Tuning a Minibinder Against a 3'-5' Exonuclease

The surface covered by this binder is a patch of helices and loops on a 3'-5' exonuclease from Verrucomicrobiota, where aromatic and aliphatic side chains lie among several positive charges. The structures and binding effects described here may be plausible, but all are computed, not measured.

Target sequence, possibly one domain of the enzyme: MHGYGIVLDFEGSLHDGFREVGYIRIKNFEIIDAQEITVGSGCKVKILKSFLENRYDFFLSHQSNIEKNFIKKVMPYTSFSPSGKWEPWLDTKLIYKKLYPDLKKYDLKTLTETFLGLTSISENAALYCDQKKLGFHNSLFDAFCCYALTKRLSPKVNLQKFLNPTT

Starting binder, 64 residues: MSRLEKIKKEFEKLIEYYKDKGEEGEYKAASFAVFLDDLEENPDDEERFEKILKIYKRLFFKKK

Predicted starting complex, target first:
Amino acid sequence: MHGYGIVLDFEGSLHDGFREVGYIRIKNFEIIDAQEITVGSGCKVKILKSFLENRYDFFLSHQSNIEKNFIKKVMPYTSFSPSGKWEPWLDTKLIYKKLYPDLKKYDLKTLTETFLGLTSISENAALYCDQKKLGFHNSLFDAFCCYALTKRLSPKVNLQKFLNPTT
Amino acid sequence: MSRLEKIKKEFEKLIEYYKDKGEEGEYKAASFAVFLDDLEENPDDEERFEKILKIYKRLFFKKK
Repeated sequence: MHGYGIVLDFEGSLHDGFREVGYIRIKNFEIIDAQEITVGSGCKVKILKSFLENRYDFFLSHQSNIEKNFIKKVMPYTSFSPSGKWEPWLDTKLIYKKLYPDLKKYDLKTLTETFLGLTSISENAALYCDQKKLGFHNSLFDAFCCYALTKRLSPKVNLQKFLNPTT
Repeated sequence: MSRLEKIKKEFEKLIEYYKDKGEEGEYKAASFAVFLDDLEENPDDEERFEKILKIYKRLFFKKK
């Protein structure tokens, strides 16, 4: 997969929106930068604009409808997107369901623990994450897991076929 | 022949078999090829390879 991508993970609730976002910007699946942002009393629109006001060839997350809904709750109009849309998306959950249809669970933790070495992920994530947030259910760490799960596929799997999954 | 070499040869046969069996076959072949890449990169991580190999044995042994 070539081009500019962004890996996203939001933490929060449907009622209150996101409290935390982690993102990893990539070019040709190599990391450009990564950041975790906690909302606190800040402005969610300003936070999202700080990294989404760029042109991306694709978005990547685990269960992409969740991330789409967090963005749409804050920025419901396409005028906030440079392309007029937040598209196209890769969804790690749907990719792994297609490649490995007989698994019992497809949550991010289960896939990461099954297919990746946690020590290697933790060491790489430590370059960017706060030491107290090196673990699952932290937005940037979870984004690194999603990135790693997809990067390992990229040399052999035609990821373009998984862009904008219909369901 | 070593265990890893035997696994590699088996997966190469499976890749060749599935690669022309339609879209689902192509997905299986791609996933087998990814596993071979993992083996070449980290050949000494036996615990991880046993976990992944267990999953792939379902794909072998449920054929009819």

The binder meets the target with its second helix (contacts from positions 24 to 38) and its third (48 to 58). All mutations are in the binder, and residues numbered 98 or higher belong to the target. Each variant is made from and compared with the current lead, initially the starting design.

What does V34W+R58H do, given that V34 nestles against target R152, L153 and K156, and R58 hydrogen-bonds to the backbone of D102? Predicted affinity is far lower, and no reliable complex emerges. Tryptophan may be too large for the valine's site, although the change at 58 could contribute.

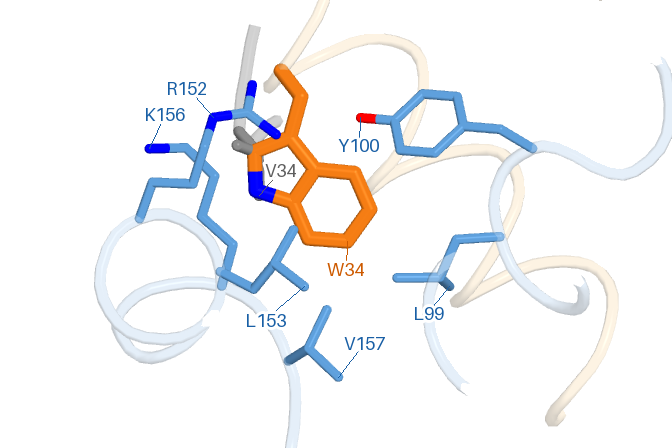
V34W near target R152, L153 and K156, with the old side chain gray, the new one orange and target residues blue. In every panel, a dashed line is a polar contact in that particular model; a bond that most other predictions lack is treated as absent in the text.

How does S31E+R58V fare, replacing a serine that rests on target Y100 along with the same arginine? It is strongly disfavored by the calculation. E31 lies against L99 and Y100, while V58 has no lasting contact, though binder I55 and L59 gain target T114 and D102, respectively. Pressing a carboxylate against nonpolar side chains is a plausible cost.

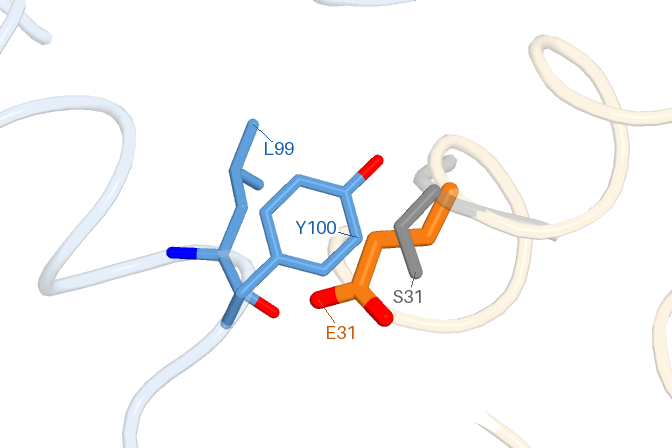
S31E with target L99 and Y100.

Binder E24 forms a salt bridge with target K98, and A30 touches V157. What follows from E24A+A30R? The modelled interaction gets much weaker, with no dependable placement of the binder. Alanine cannot keep the salt bridge, and arginine brings positive charge near target K156; either could be responsible.

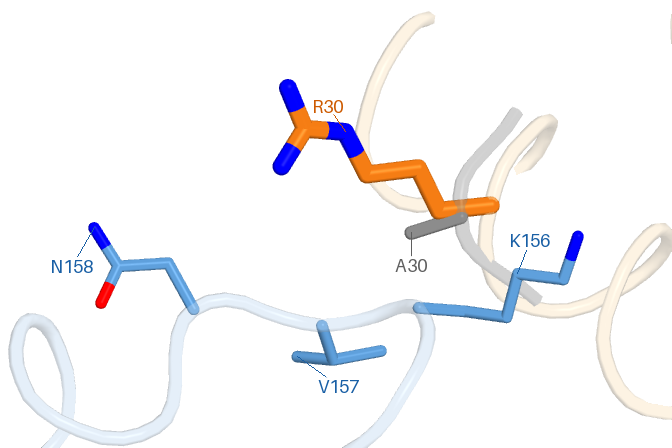
A30R with target K156, V157 and N158.

What about D37E+R48Q? D37 leans on target K156 and pairs with its charge, while R48 contacts F115 and L116, hydrogen-bonds to the F115 backbone and sits near the like-charged R152. This variant is a poorer predicted binder. E37 still touches K156 but loses the salt bridge, and Q48 makes no steady contact. Binder F35 and K51 gain contacts as A30, I52 and I55 lose some, so the shift is too widespread to suggest a single cause.

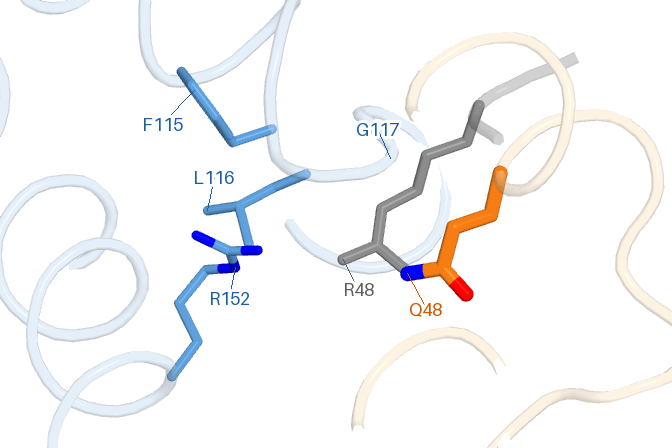
R48Q with target F115, L116 and R152.

Where does D37R+L59T lead, changing the partner of target K156 and a third-helix leucine that only grazes D102? It is expected to reduce affinity sharply, and the binder finds no convincing position. Arginine probably repels the lysine that aspartate attracted, though the loss of leucine may also matter.

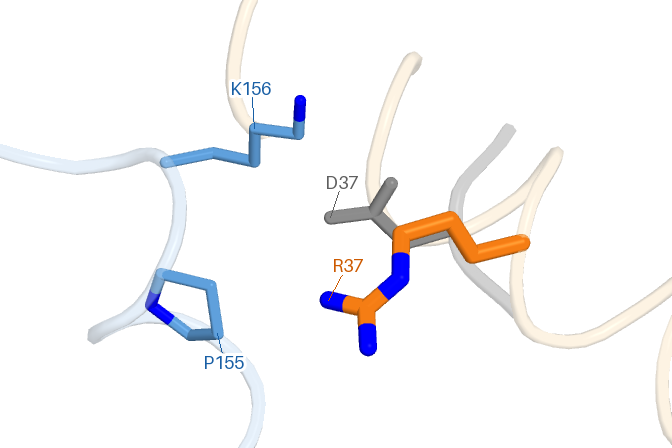
D37R with target P155 and K156.

What happens with S31A+R48L, which alters the serine on target Y100 and the arginine beside F115, L116 and R152? The calculation favors it, and it becomes the current lead. A31 stays on Y100, while L48 only brushes F115. Binder F35 now meets Y100 and F115, and I55 reaches T114, but the I52–F115 and I55–L103 contacts and the Y56–Y100 hydrogen bond disappear.

Alanine suits both a helix and an aromatic neighbor, and leucine removes a positive charge near R152. Glutamine at 48 also removed that charge and came with the same F35 contacts, so those changes alone do not explain the gain. Neither mutation can be credited separately.

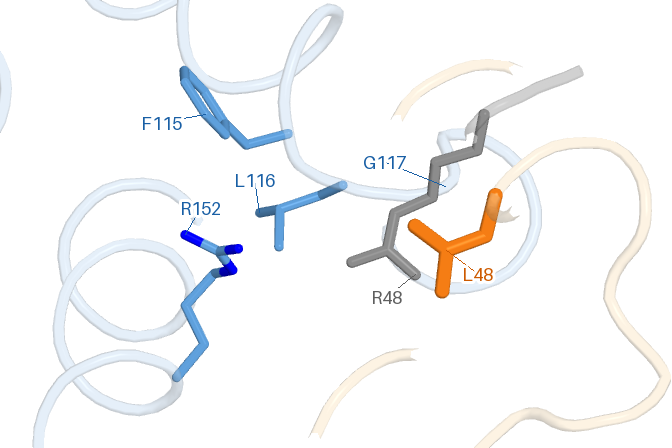
R48L with target F115, L116 and R152.

In this lead, E47 has no steady target contact, and L59 lies against target Y100, D102 and L103. How does E47G+L59Y compare? Predicted affinity is lower. G47 remains out of contact, and Y59 merely skims D102. The ring may fit less well than leucine, and glycine may loosen the third helix.

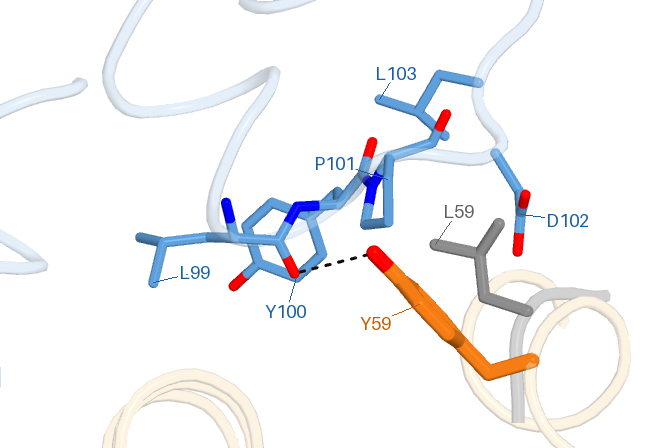
L59Y with target Y100, D102 and L103.

What is the effect of A33Q+F35Y, where A33 touches target K156 and F35 sits against Y100 and F115? The variant is a much poorer predicted binder, without a trustworthy bound arrangement. The added hydroxyl may lack a partner between the aromatic rings, or glutamine may crowd K156.

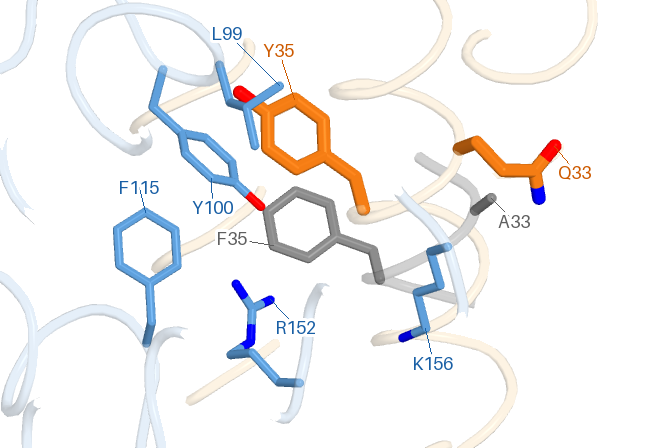
F35Y and A33Q with target Y100, F115 and K156.

Binder I55 contacts target T114 and F115, and R58 now rests on K104. What comes of I55L+R58I? Predicted affinity is about the same, and the lead is kept. L55 retains both partners, while I58 touches D102. Leucine appears to do the same nonpolar job, and arginine seems dispensable at 58 in this background.

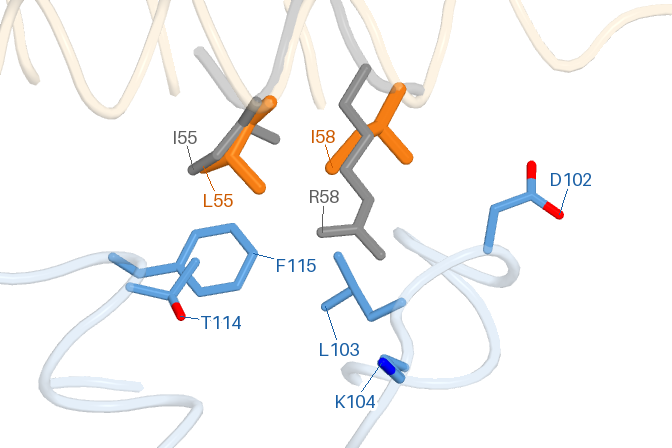
I55L and R58I with target D102, K104, T114 and F115.

How does D37H+D38E turn out, changing the aspartates that form salt bridges with target K156 and R152, respectively? It is expected to enhance affinity, and both mutations join S31A+R48L in the current lead. H37 gives up the salt bridge but lies against P155 as well as K156, while E38 keeps the link to R152. Broader packing at 37 or glutamate's longer reach and greater helix propensity could explain the gain.

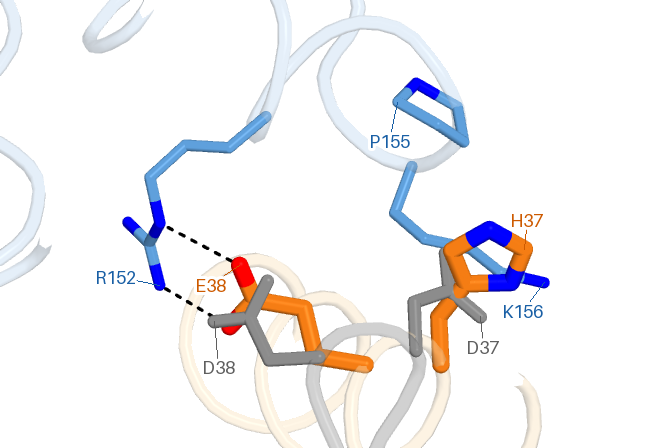
D37H and D38E with target R152, P155 and K156.

What does E26S+A30D change, when E26 now just grazes target K161 and A30 lightly touches L99, K156 and V157? The modelled interaction is essentially unchanged, so neither mutation is adopted. S26 still grazes K161, while D30 contacts V157 and forms a salt bridge with K161. That pairing may only repay the cost of taking aspartate out of water.

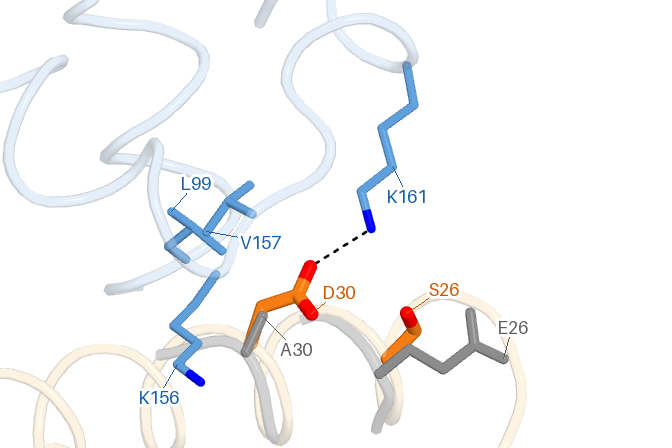
A30D and E26S with target L99, K156, V157 and K161.

What about A31F+L59S, replacing the alanine on target Y100 and the leucine on D102? The modelled interaction gets far weaker. F31 still touches Y100, but S59 hardly reaches D102. Together with S31E, this suggests that position 31 has little room, although neither variant isolates it and serine also removes nonpolar surface at 59.

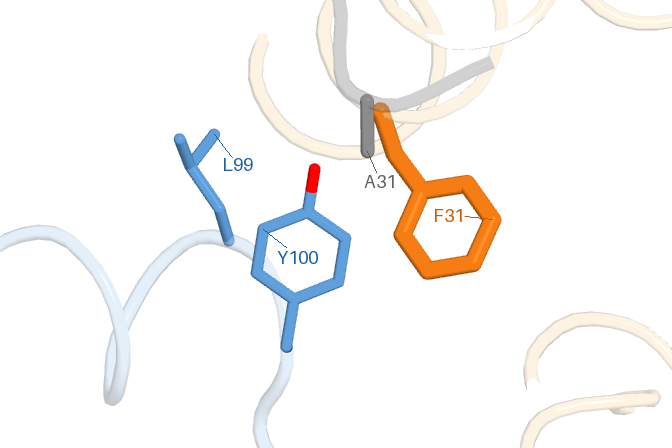
A31F with target L99 and Y100.

A33 adjoins target K156, and V34 contacts R152, L153 and K156. How is A33P+V34F judged? It is heavily disfavored by the calculation, which yields no reliable complex. Proline probably disrupts the second helix, and phenylalanine, like tryptophan earlier, may overfill the site at 34.

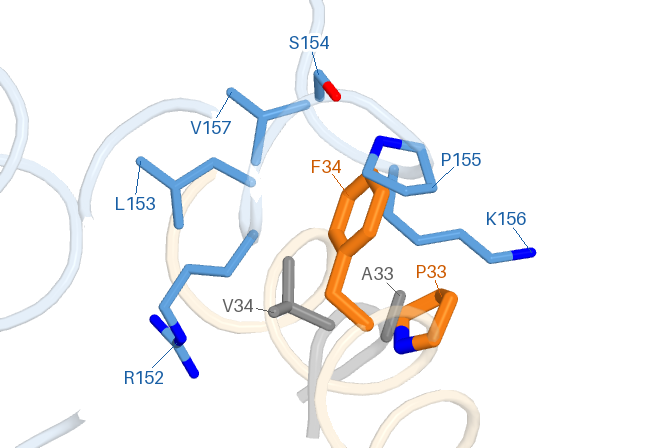
V34F and A33P, overlaid on the lead's pose, with target R152, L153 and K156.

What results from E26A+E38R, given E26's faint contact with target K161 and E38's salt bridge with R152? Predicted affinity is much lower, and the binder's placement is uncertain. Since position 26 accepted serine, the likelier cause is the charge reversal at 38, which sets one arginine against another.

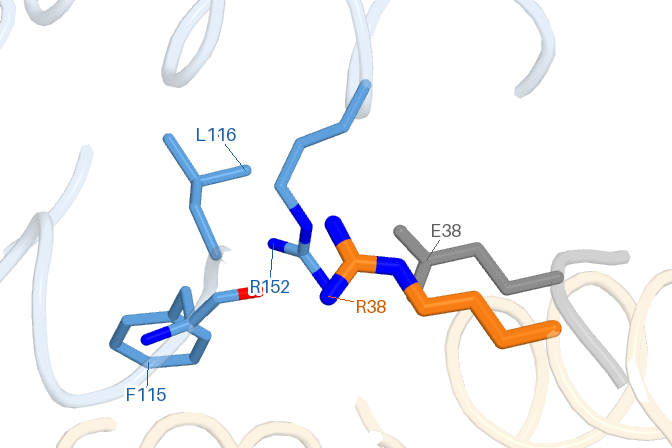
E38R, overlaid on the lead's pose, with target F115, L116 and R152.

Where does E26D+H37L stand, altering that same glutamate near target K161 and the histidine on P155 and K156? It is an equally good predicted binder, roughly speaking, and the lead stays. D26 has no persistent contact, while L37 keeps both of histidine's partners. This suggests that covering the proline and lysine matters more than any chemistry specific to histidine.

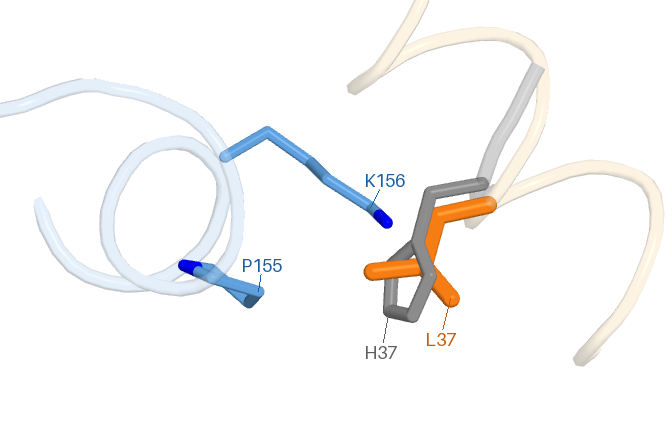
H37L with target P155 and K156.

What does A30F+L59I do, where A30 brushes target L99, K156 and V157, and L59 touches D102? It is expected to leave affinity about where it was and is not carried forward. F30 spreads over L99, V157, N158 and K161, I59 meets Y100, P101 and L103, and binder E26 settles against K161. The contacts do not explain why this extra coverage brings no predicted gain.

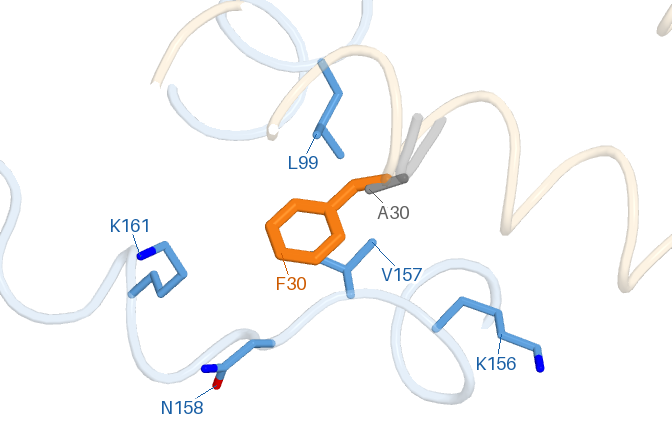
A30F with target L99, V157, N158 and K161.

The best design overall is S31A+R48L+D37H+D38E, a far better predicted binder than the start, with a confidently modelled interface.

Final binder sequence: MSRLEKIKKEFEKLIEYYKDKGEEGEYKAAAFAVFLHELEENPDDEELFEKILKIYKRLFFKKK

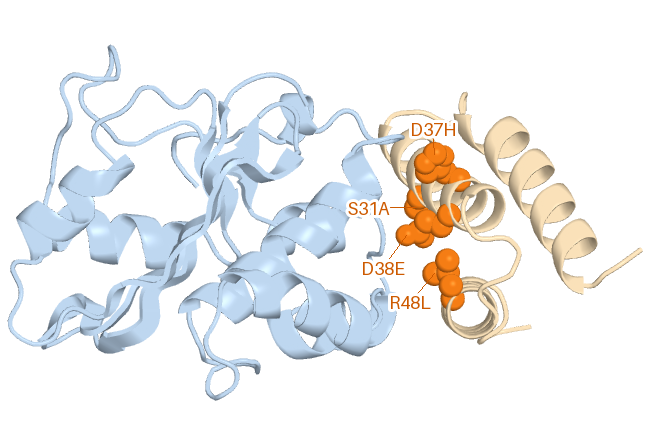
The final complex, with the target pale blue, the binder pale orange and side chains that differ from the start as orange spheres.

The predictions favor a closely fitted, mostly nonpolar second helix. Binder Y27, never varied, covers target K98, L99 and F162, and F35 meets Y100 and F115. Small side chains suit 31, against Y100, and 33, against K156, while a compact valine suits 34, among R152, L153 and K156. Position 37 takes histidine or leucine over P155 and K156, and 38 needs an acidic partner for R152.

On the third helix, the favored design has leucine at 48, K51 hydrogen-bonding to the backbone of target E113 and L116, isoleucine or leucine at 55 against T114 and F115, and one of those two at 59 near D102. Binder positions 26, 30 and 58 allow some variety.

The calculations argue against arginine at 30, 37 or 38, bulky groups at 31 or 34, glutamate at 31, proline or glutamine at 33, tyrosine at 35, and small polar residues or tyrosine at 59. Because every mutation came paired with another, these preferences remain inferences.